# Editing a helical minibinder against a carboxymuconolactone decarboxylase-like protein

Let's begin with a phenylalanine. It sits on a loop of our target, a carboxymuconolactone decarboxylase-like domain-containing protein from Bacteroidota, near a helix and the chain's C-terminal tail. Across this site lies a 63-residue minibinder, making contact through two helices.

Here is the target: MALINLVEKEEATGRVAEIYDTMLNTMGFIPNAFKVFSPSAHVLDRQFGNLSYFMRHKTLGGKLLAFIRLLVSEQEECRYCIGMNSGILLQYGVLPDQLAEIKANPNLSPLDEKELPLLLFVLKVIRNSNSIEQSDVDELRELGWADGDILDATYHGTAQAAADKIFNAFKIDNEQ

And here is the starting binder: MTEEEREALQQQAKDIHERLQQLKQQLAESDDPDSPESKEARKQLRQLRLEGFQLAQKWFQNN

Structure prediction before any mutation:
Amino acid sequence: MALINLVEKEEATGRVAEIYDTMLNTMGFIPNAFKVFSPSAHVLDRQFGNLSYFMRHKTLGGKLLAFIRLLVSEQEECRYCIGMNSGILLQYGVLPDQLAEIKANPNLSPLDEKELPLLLFVLKVIRNSNSIEQSDVDELRELGWADGDILDATYHGTAQAAADKIFNAFKIDNEQ
Amino acid sequence: MTEEEREALQQQAKDIHERLQQLKQQLAESDDPDSPESKEARKQLRQLRLEGFQLAQKWFQNN
């Protein structure tokens, strides 16, 4: 049971109702990861906008982004998001026993030579953002990542960490 | 979680993934996105995705 009152579908009005309707039409349910923001329509709207942007991202693939969210959530100890992003990775053919190994060793993530270093860079930022040096960024540039994509991937990871803290603090439930 | 439960959930995850791929292929091959068959396939796809989330959350609740 979440520690704050969430707006349920039947109570939703205005922008909250519009966002809920969109989620129902596209996903078939309203994730608790979005309901927790519903007491603030403005914050919910920003979270939904970020979802929409990254779902249509032209260079950062969905599998990479799901691994970013999964492994950031592992560091943040957010069991809700570990489960949800593991469920997304199932759609990419990554099964639960594989994910258990990957959580223990992110180098085992089934990503290519360009994507894996970007994932590991984001995890380094989350672990110790002050440890990032020019050589870390230059390595990604040499692999062909544009600065905008490096920033987008890093933002995606840090936004997930911020959201995980909210999910943990308010004790949101697993999906029923 | 017992080892038997873990193995059952792992098999269930494989089954869900395979069915999701079948439904995605069915929708990709359809010429009419508004047909009753396409509408039913999208409904089943959404339900299977939710089942996948619930299974994954159960799997990692104890790991």

Every structure and effect comes from scoring a predicted interface, and none is confirmed by experiment. We compare each mutant with the baseline, the best design so far.

## F60Q

We start on binder helix 2, where F60, resting against target I82, S86, L99 and K103, becomes glutamine. Predicted affinity falls. Q60 keeps I82 and hydrogen-bonds to K103 and, through its backbone, R79. These bonds apparently do not repay the lost packing.

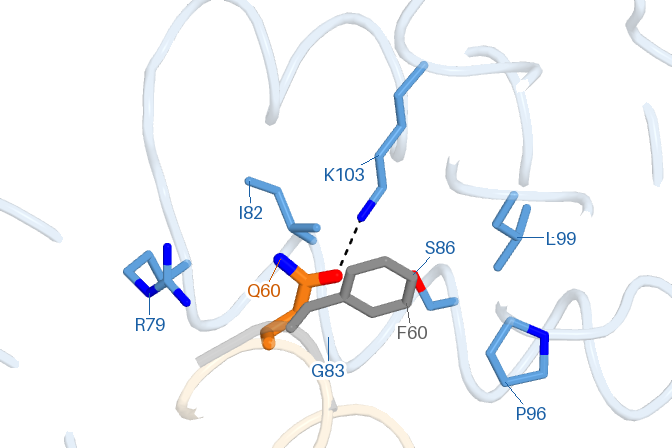
F60Q, with the old side chain gray, the new one orange, and target residues including R79, I82 and K103 blue. Dashes in these pictures mark polar contacts in a single prediction; only those that persist from model to model count as bonds in the text.

## Q10I

On helix 1, Q10 touches target D97 and hydrogen-bonds to its backbone. What about isoleucine? Computed binding goes down. I10 lies against P96 and D97, but its side chain cannot make that bond, which is the likely cost.

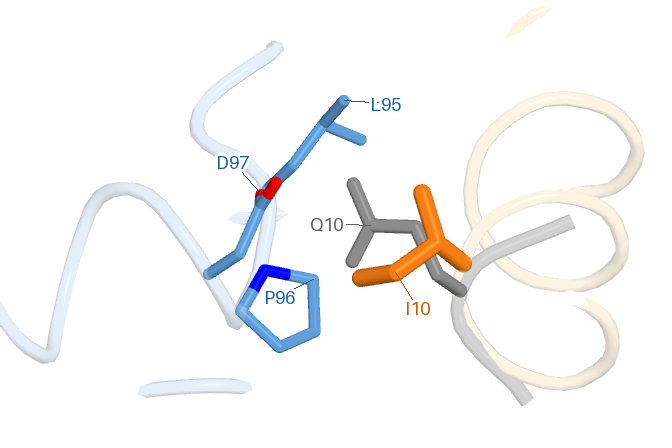
Q10I beside target L95, P96 and D97.

## A13F

A turn along, little A13 nestles against target L90 and P96. We make it phenylalanine, and the mutant is inferior by the score. The ring finds only the same partners, suggesting that this spot has no use for extra bulk.

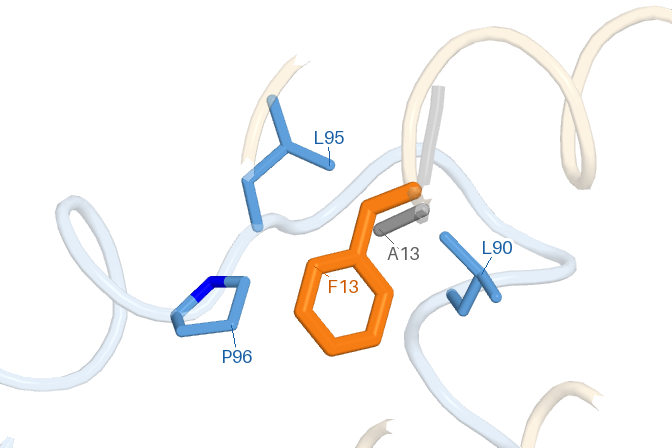
A13F with target L90, L95 and P96.

## Q57N and F60A

Now two helix 2 residues shrink. F60 gives up the ring that meets target I82, S86, L99 and K103. Q57, which becomes asparagine, hydrogen-bonds to target N174 and the backbones of Y80 and E175, and touches G83 and M84.

Predicted affinity falls sharply. N57 only grazes those partners, while A60 keeps I82 and makes a backbone hydrogen bond to R79. Lost reach is a plausible cause, though we cannot divide it between the edits.

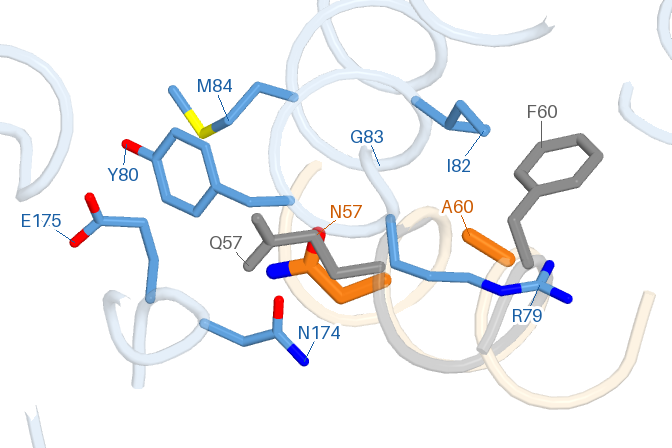
Q57N and F60A among target R79, Y80, I82, N174 and E175.

## Q57K

Suppose Q57, that bridge between the target's helix and tail, becomes lysine. By the model, this mutant is less likely to bind. The binder sits differently, with K57 against target F29 and E175. Lysine has length, but probably cannot replace an amide that both donates and accepts hydrogen bonds.

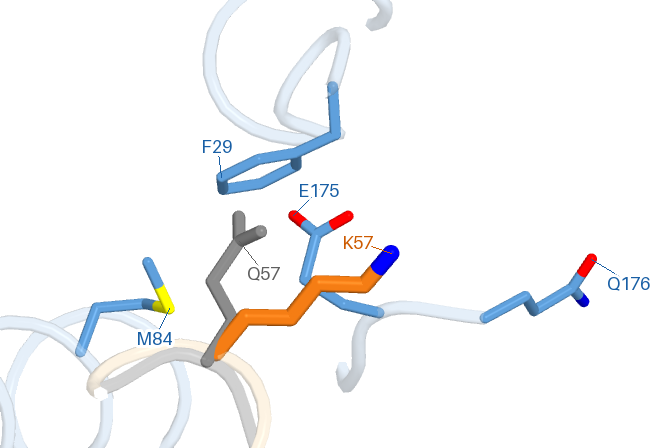
Q57K near target F29 and E175, with the old binder laid onto the new pose.

## L50K

Also on helix 2, L50 leans on our loop phenylalanine, target F29. With lysine here, computed binding goes down steeply. No reliable placement emerges, so we have no new contacts to read. Presumably a charge is a poor partner for this oily patch.

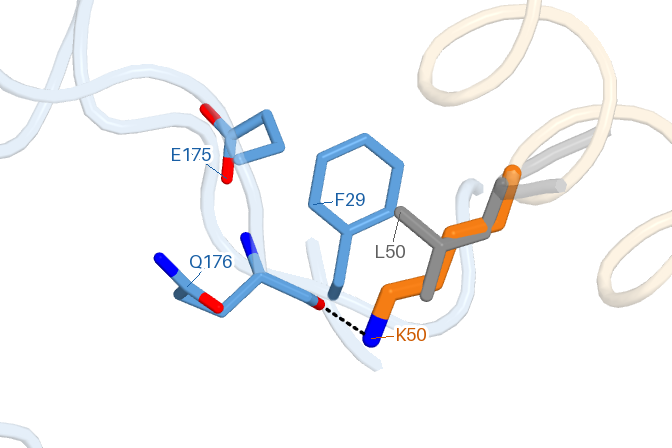
L50K with target F29, E175 and Q176.

## F60T

We return to F60 and its contacts with target I82, S86, L99 and K103, this time with threonine. Predicted affinity rises, and F60T enters the baseline. T60 tucks against R79, I82 and G83, with a backbone hydrogen bond to R79. Glutamine makes that bond too, so the advantage more likely lies in how closely a short, branched side chain fits the target helix.

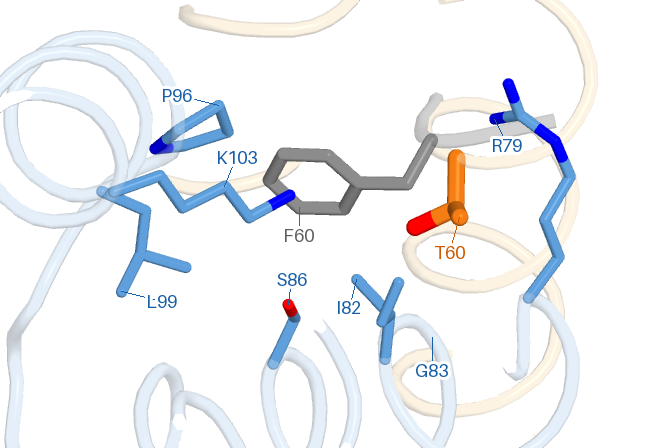
F60T with target R79, I82, G83 and their neighbours.

## Q57T

Next, threonine replaces Q57, with its bonds to target Y80, N174 and E175. This edit is expected to hurt badly. T57 touches only N174, while binder L50 loses target F29 and T60 loses its packing with R79. Removing the bridge seems to loosen helix 2 on either side.

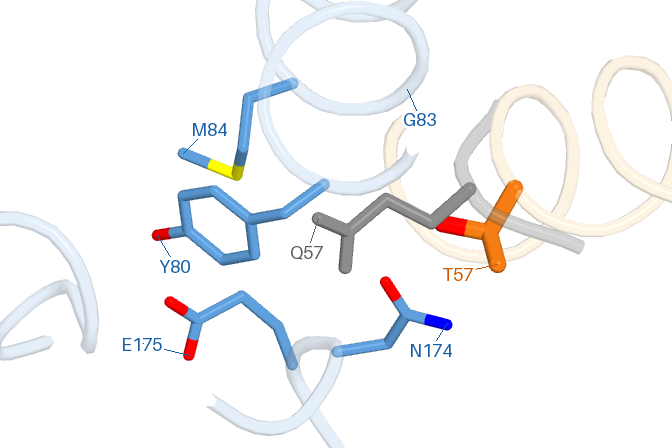
Q57T facing target Y80, N174 and E175.

## A13R

Here arginine replaces A13, whose methyl group meets target L90 and P96. The mutant is far inferior by the score. R13 hardly engages them, and despite some new contacts elsewhere, binder Q10 loses target D97 and K14 loses L95. The long, charged side chain probably pushes helix 1 out of position.

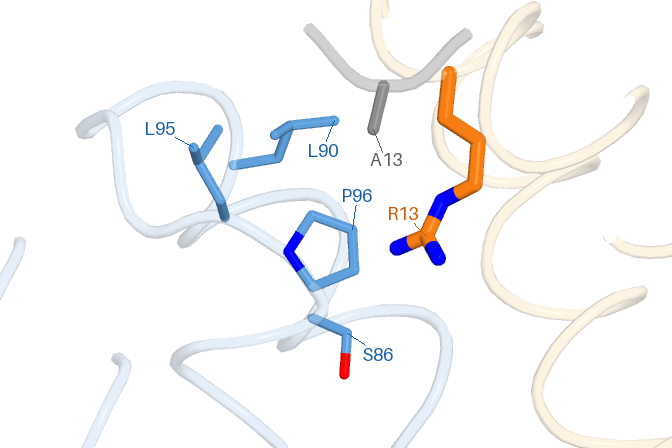
A13R beside target S86, L90, L95 and P96.

## W59L

W59, on helix 2, rests on target P96, and we change it to leucine. Predicted affinity falls a long way. Leucine still reaches P96, but binder Q10 lets go of target D97, and I16 of L90. Perhaps the broad tryptophan ring also helps to seat helix 1.

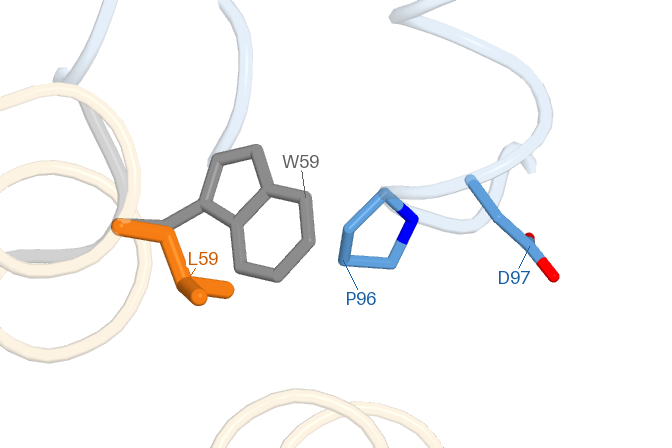
W59L near target P96 and D97.

## Q54I

Q54, on helix 2, hydrogen-bonds to the backbone of Q176 in the target's tail. What happens with isoleucine? Computed binding goes up, so we carry Q54I forward with F60T. I54 lies against Q176 without the bond. A hydrogen bond to a chain end may be worth little when water competes for it.

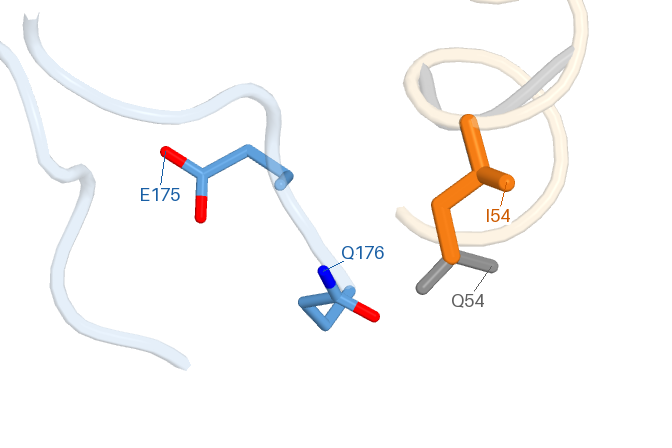
Q54I alongside target E175 and Q176.

## A56M

A56, on helix 2, sits against target S86. Changing it to methionine is expected to hurt. The binder moves, and M56 meets target T26, M27, F48, L51 and M55, with a hydrogen bond between its backbone and that of T26. The original seat likely lacks room for methionine.

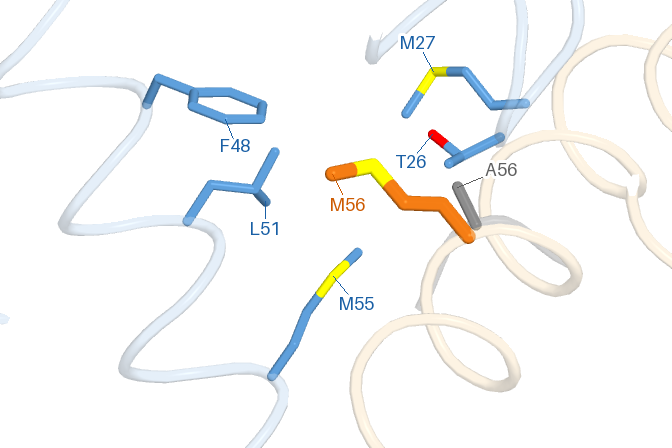
A56M near target T26, M27 and F48, with the old binder laid onto the new pose.

## Q21L and I54Q

Leucine replaces Q21 on helix 1, which hydrogen-bonds to the backbone of target Q91, while I54, against Q176, reverts to glutamine. By the score, the pair is inferior. L21 finds no consistent partner; Q54 regains its bond to Q176 and touches E175. Undoing Q54I could explain the result, so the cost of Q21L remains uncertain.

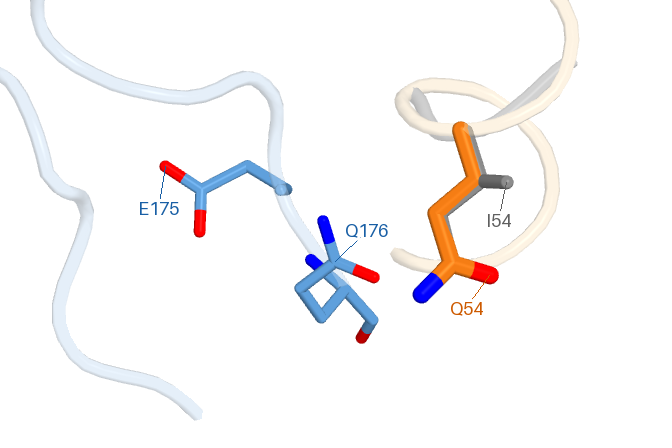
I54Q alongside target E175 and Q176.

## Q57S

Now serine takes the place of Q57, still bonded to target Y80, N174 and E175 in the baseline. Computed binding goes down. S57 merely brushes G83 and N174, and appears too short to span the gap.

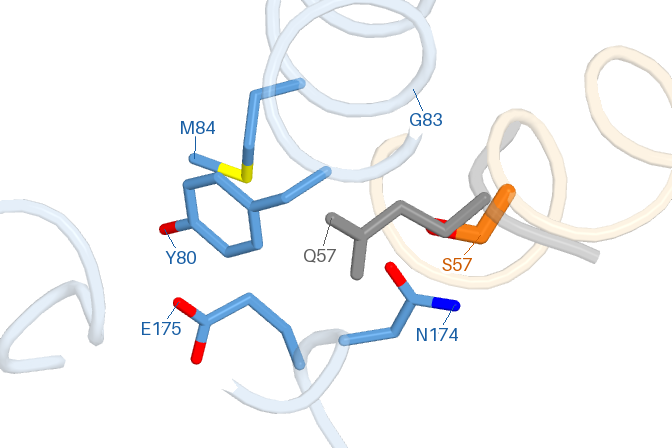
Q57S facing target Y80, G83, N174 and E175.

## A13R and L50F

This mutant puts arginine at A13, beside target L90 and P96, and phenylalanine at L50, beside F29. The model makes it much less likely to bind. In a rearranged complex, R13 hydrogen-bonds to the backbone of target N25, and F50 meets M84, G87 and Q91. A13R alone is costly on an earlier baseline, so we cannot judge L50F from this.

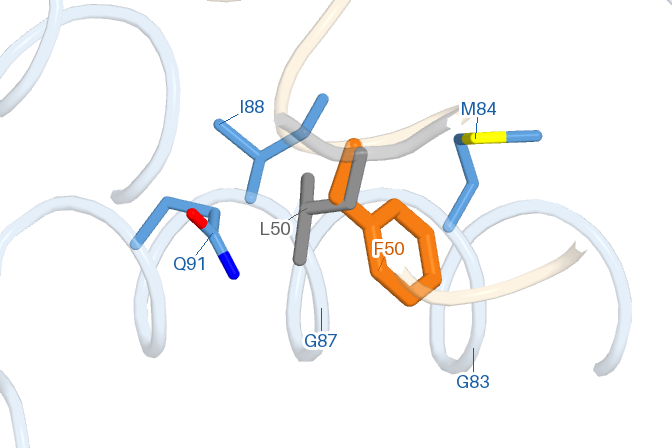
L50F near target M84, G87 and Q91, with the old binder laid onto the new pose.

## F53I and Q61E

On helix 2, F53 covers target F29, M84, G87 and I88, while Q61 just skims N174. They become isoleucine and glutamate. Predicted affinity rises, and both edits join the baseline.

I53 keeps F29, M84 and G87 and trades I88 for E175. E61 forms a salt bridge and a backbone hydrogen bond with R79, and also hydrogen-bonds to N174. Elsewhere some packing is lost, but binder H17 gains a bond to the backbone of target G93, and K24 to Q91. Pairing opposite charges is an attractive explanation, although neither edit is tested alone.

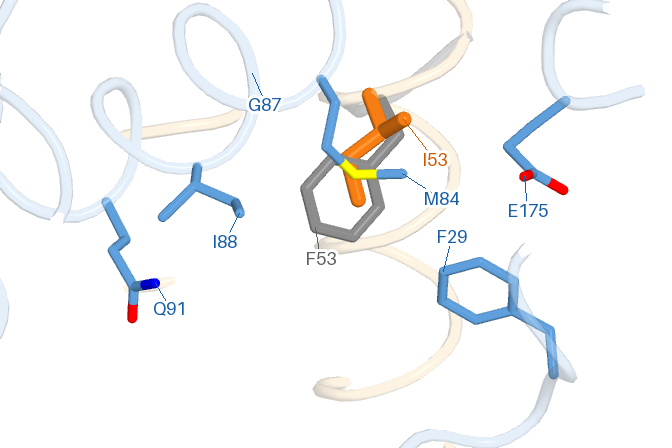
F53I among target F29, M84, G87, I88 and E175.

## H17F and A56M

H17, on helix 1, hydrogen-bonds to the backbones of target L90 and G93, and A56 touches G83 and S86. We substitute phenylalanine and methionine, and computed binding goes down heavily. The binder relocates, with F17 on target L24 and G28, and M56 on the patch around T26 that it finds as a single edit. Methionine therefore probably drives the move, and losing histidine's bonds may add to the cost.

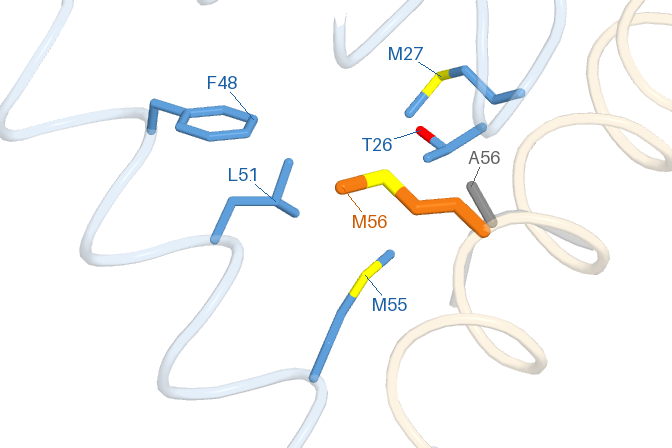
A56M near target T26, L51 and M55, with the old binder laid onto the new pose.

## F53I, Q54I, F60T and Q61E together

The best design carries these four edits, all on helix 2. It is far superior to the start by the score, and its interface is confidently predicted.

Here is its sequence: MTEEEREALQQQAKDIHERLQQLKQQLAESDDPDSPESKEARKQLRQLRLEGIILAQKWTENN

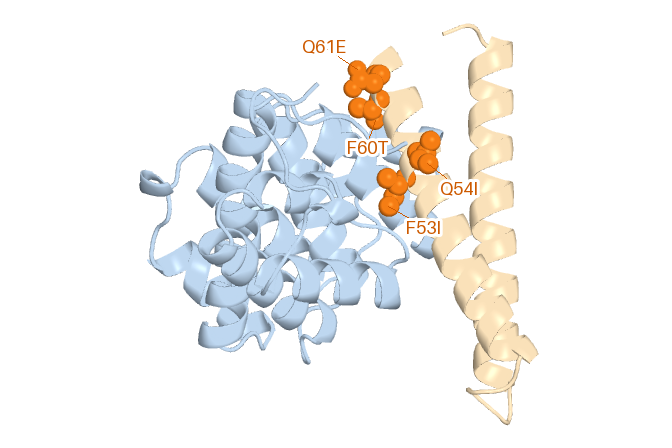
The whole final complex, with the target pale blue, the binder pale orange and side chains that differ from the start as orange spheres.

So what does this target want? On binder helix 2, the predictions favor glutamine at 57 to link the target's helix and tail, leucine at 50 against target F29, and tryptophan at 59 on P96. They prefer isoleucine at 54 by the tail and compact threonine at 60. As a pair, they also favor isoleucine at 53 and glutamate at 61, the latter facing target R79.

On helix 1, they favor keeping side chains that hydrogen-bond to the target's backbone: Q10 and, less certainly, H17 and Q21. And they steer us away from a positive charge at 50, a shorter side chain or lysine at 57, and bulk at 13 or 56, where alanine seems to let the helices lie close to the target.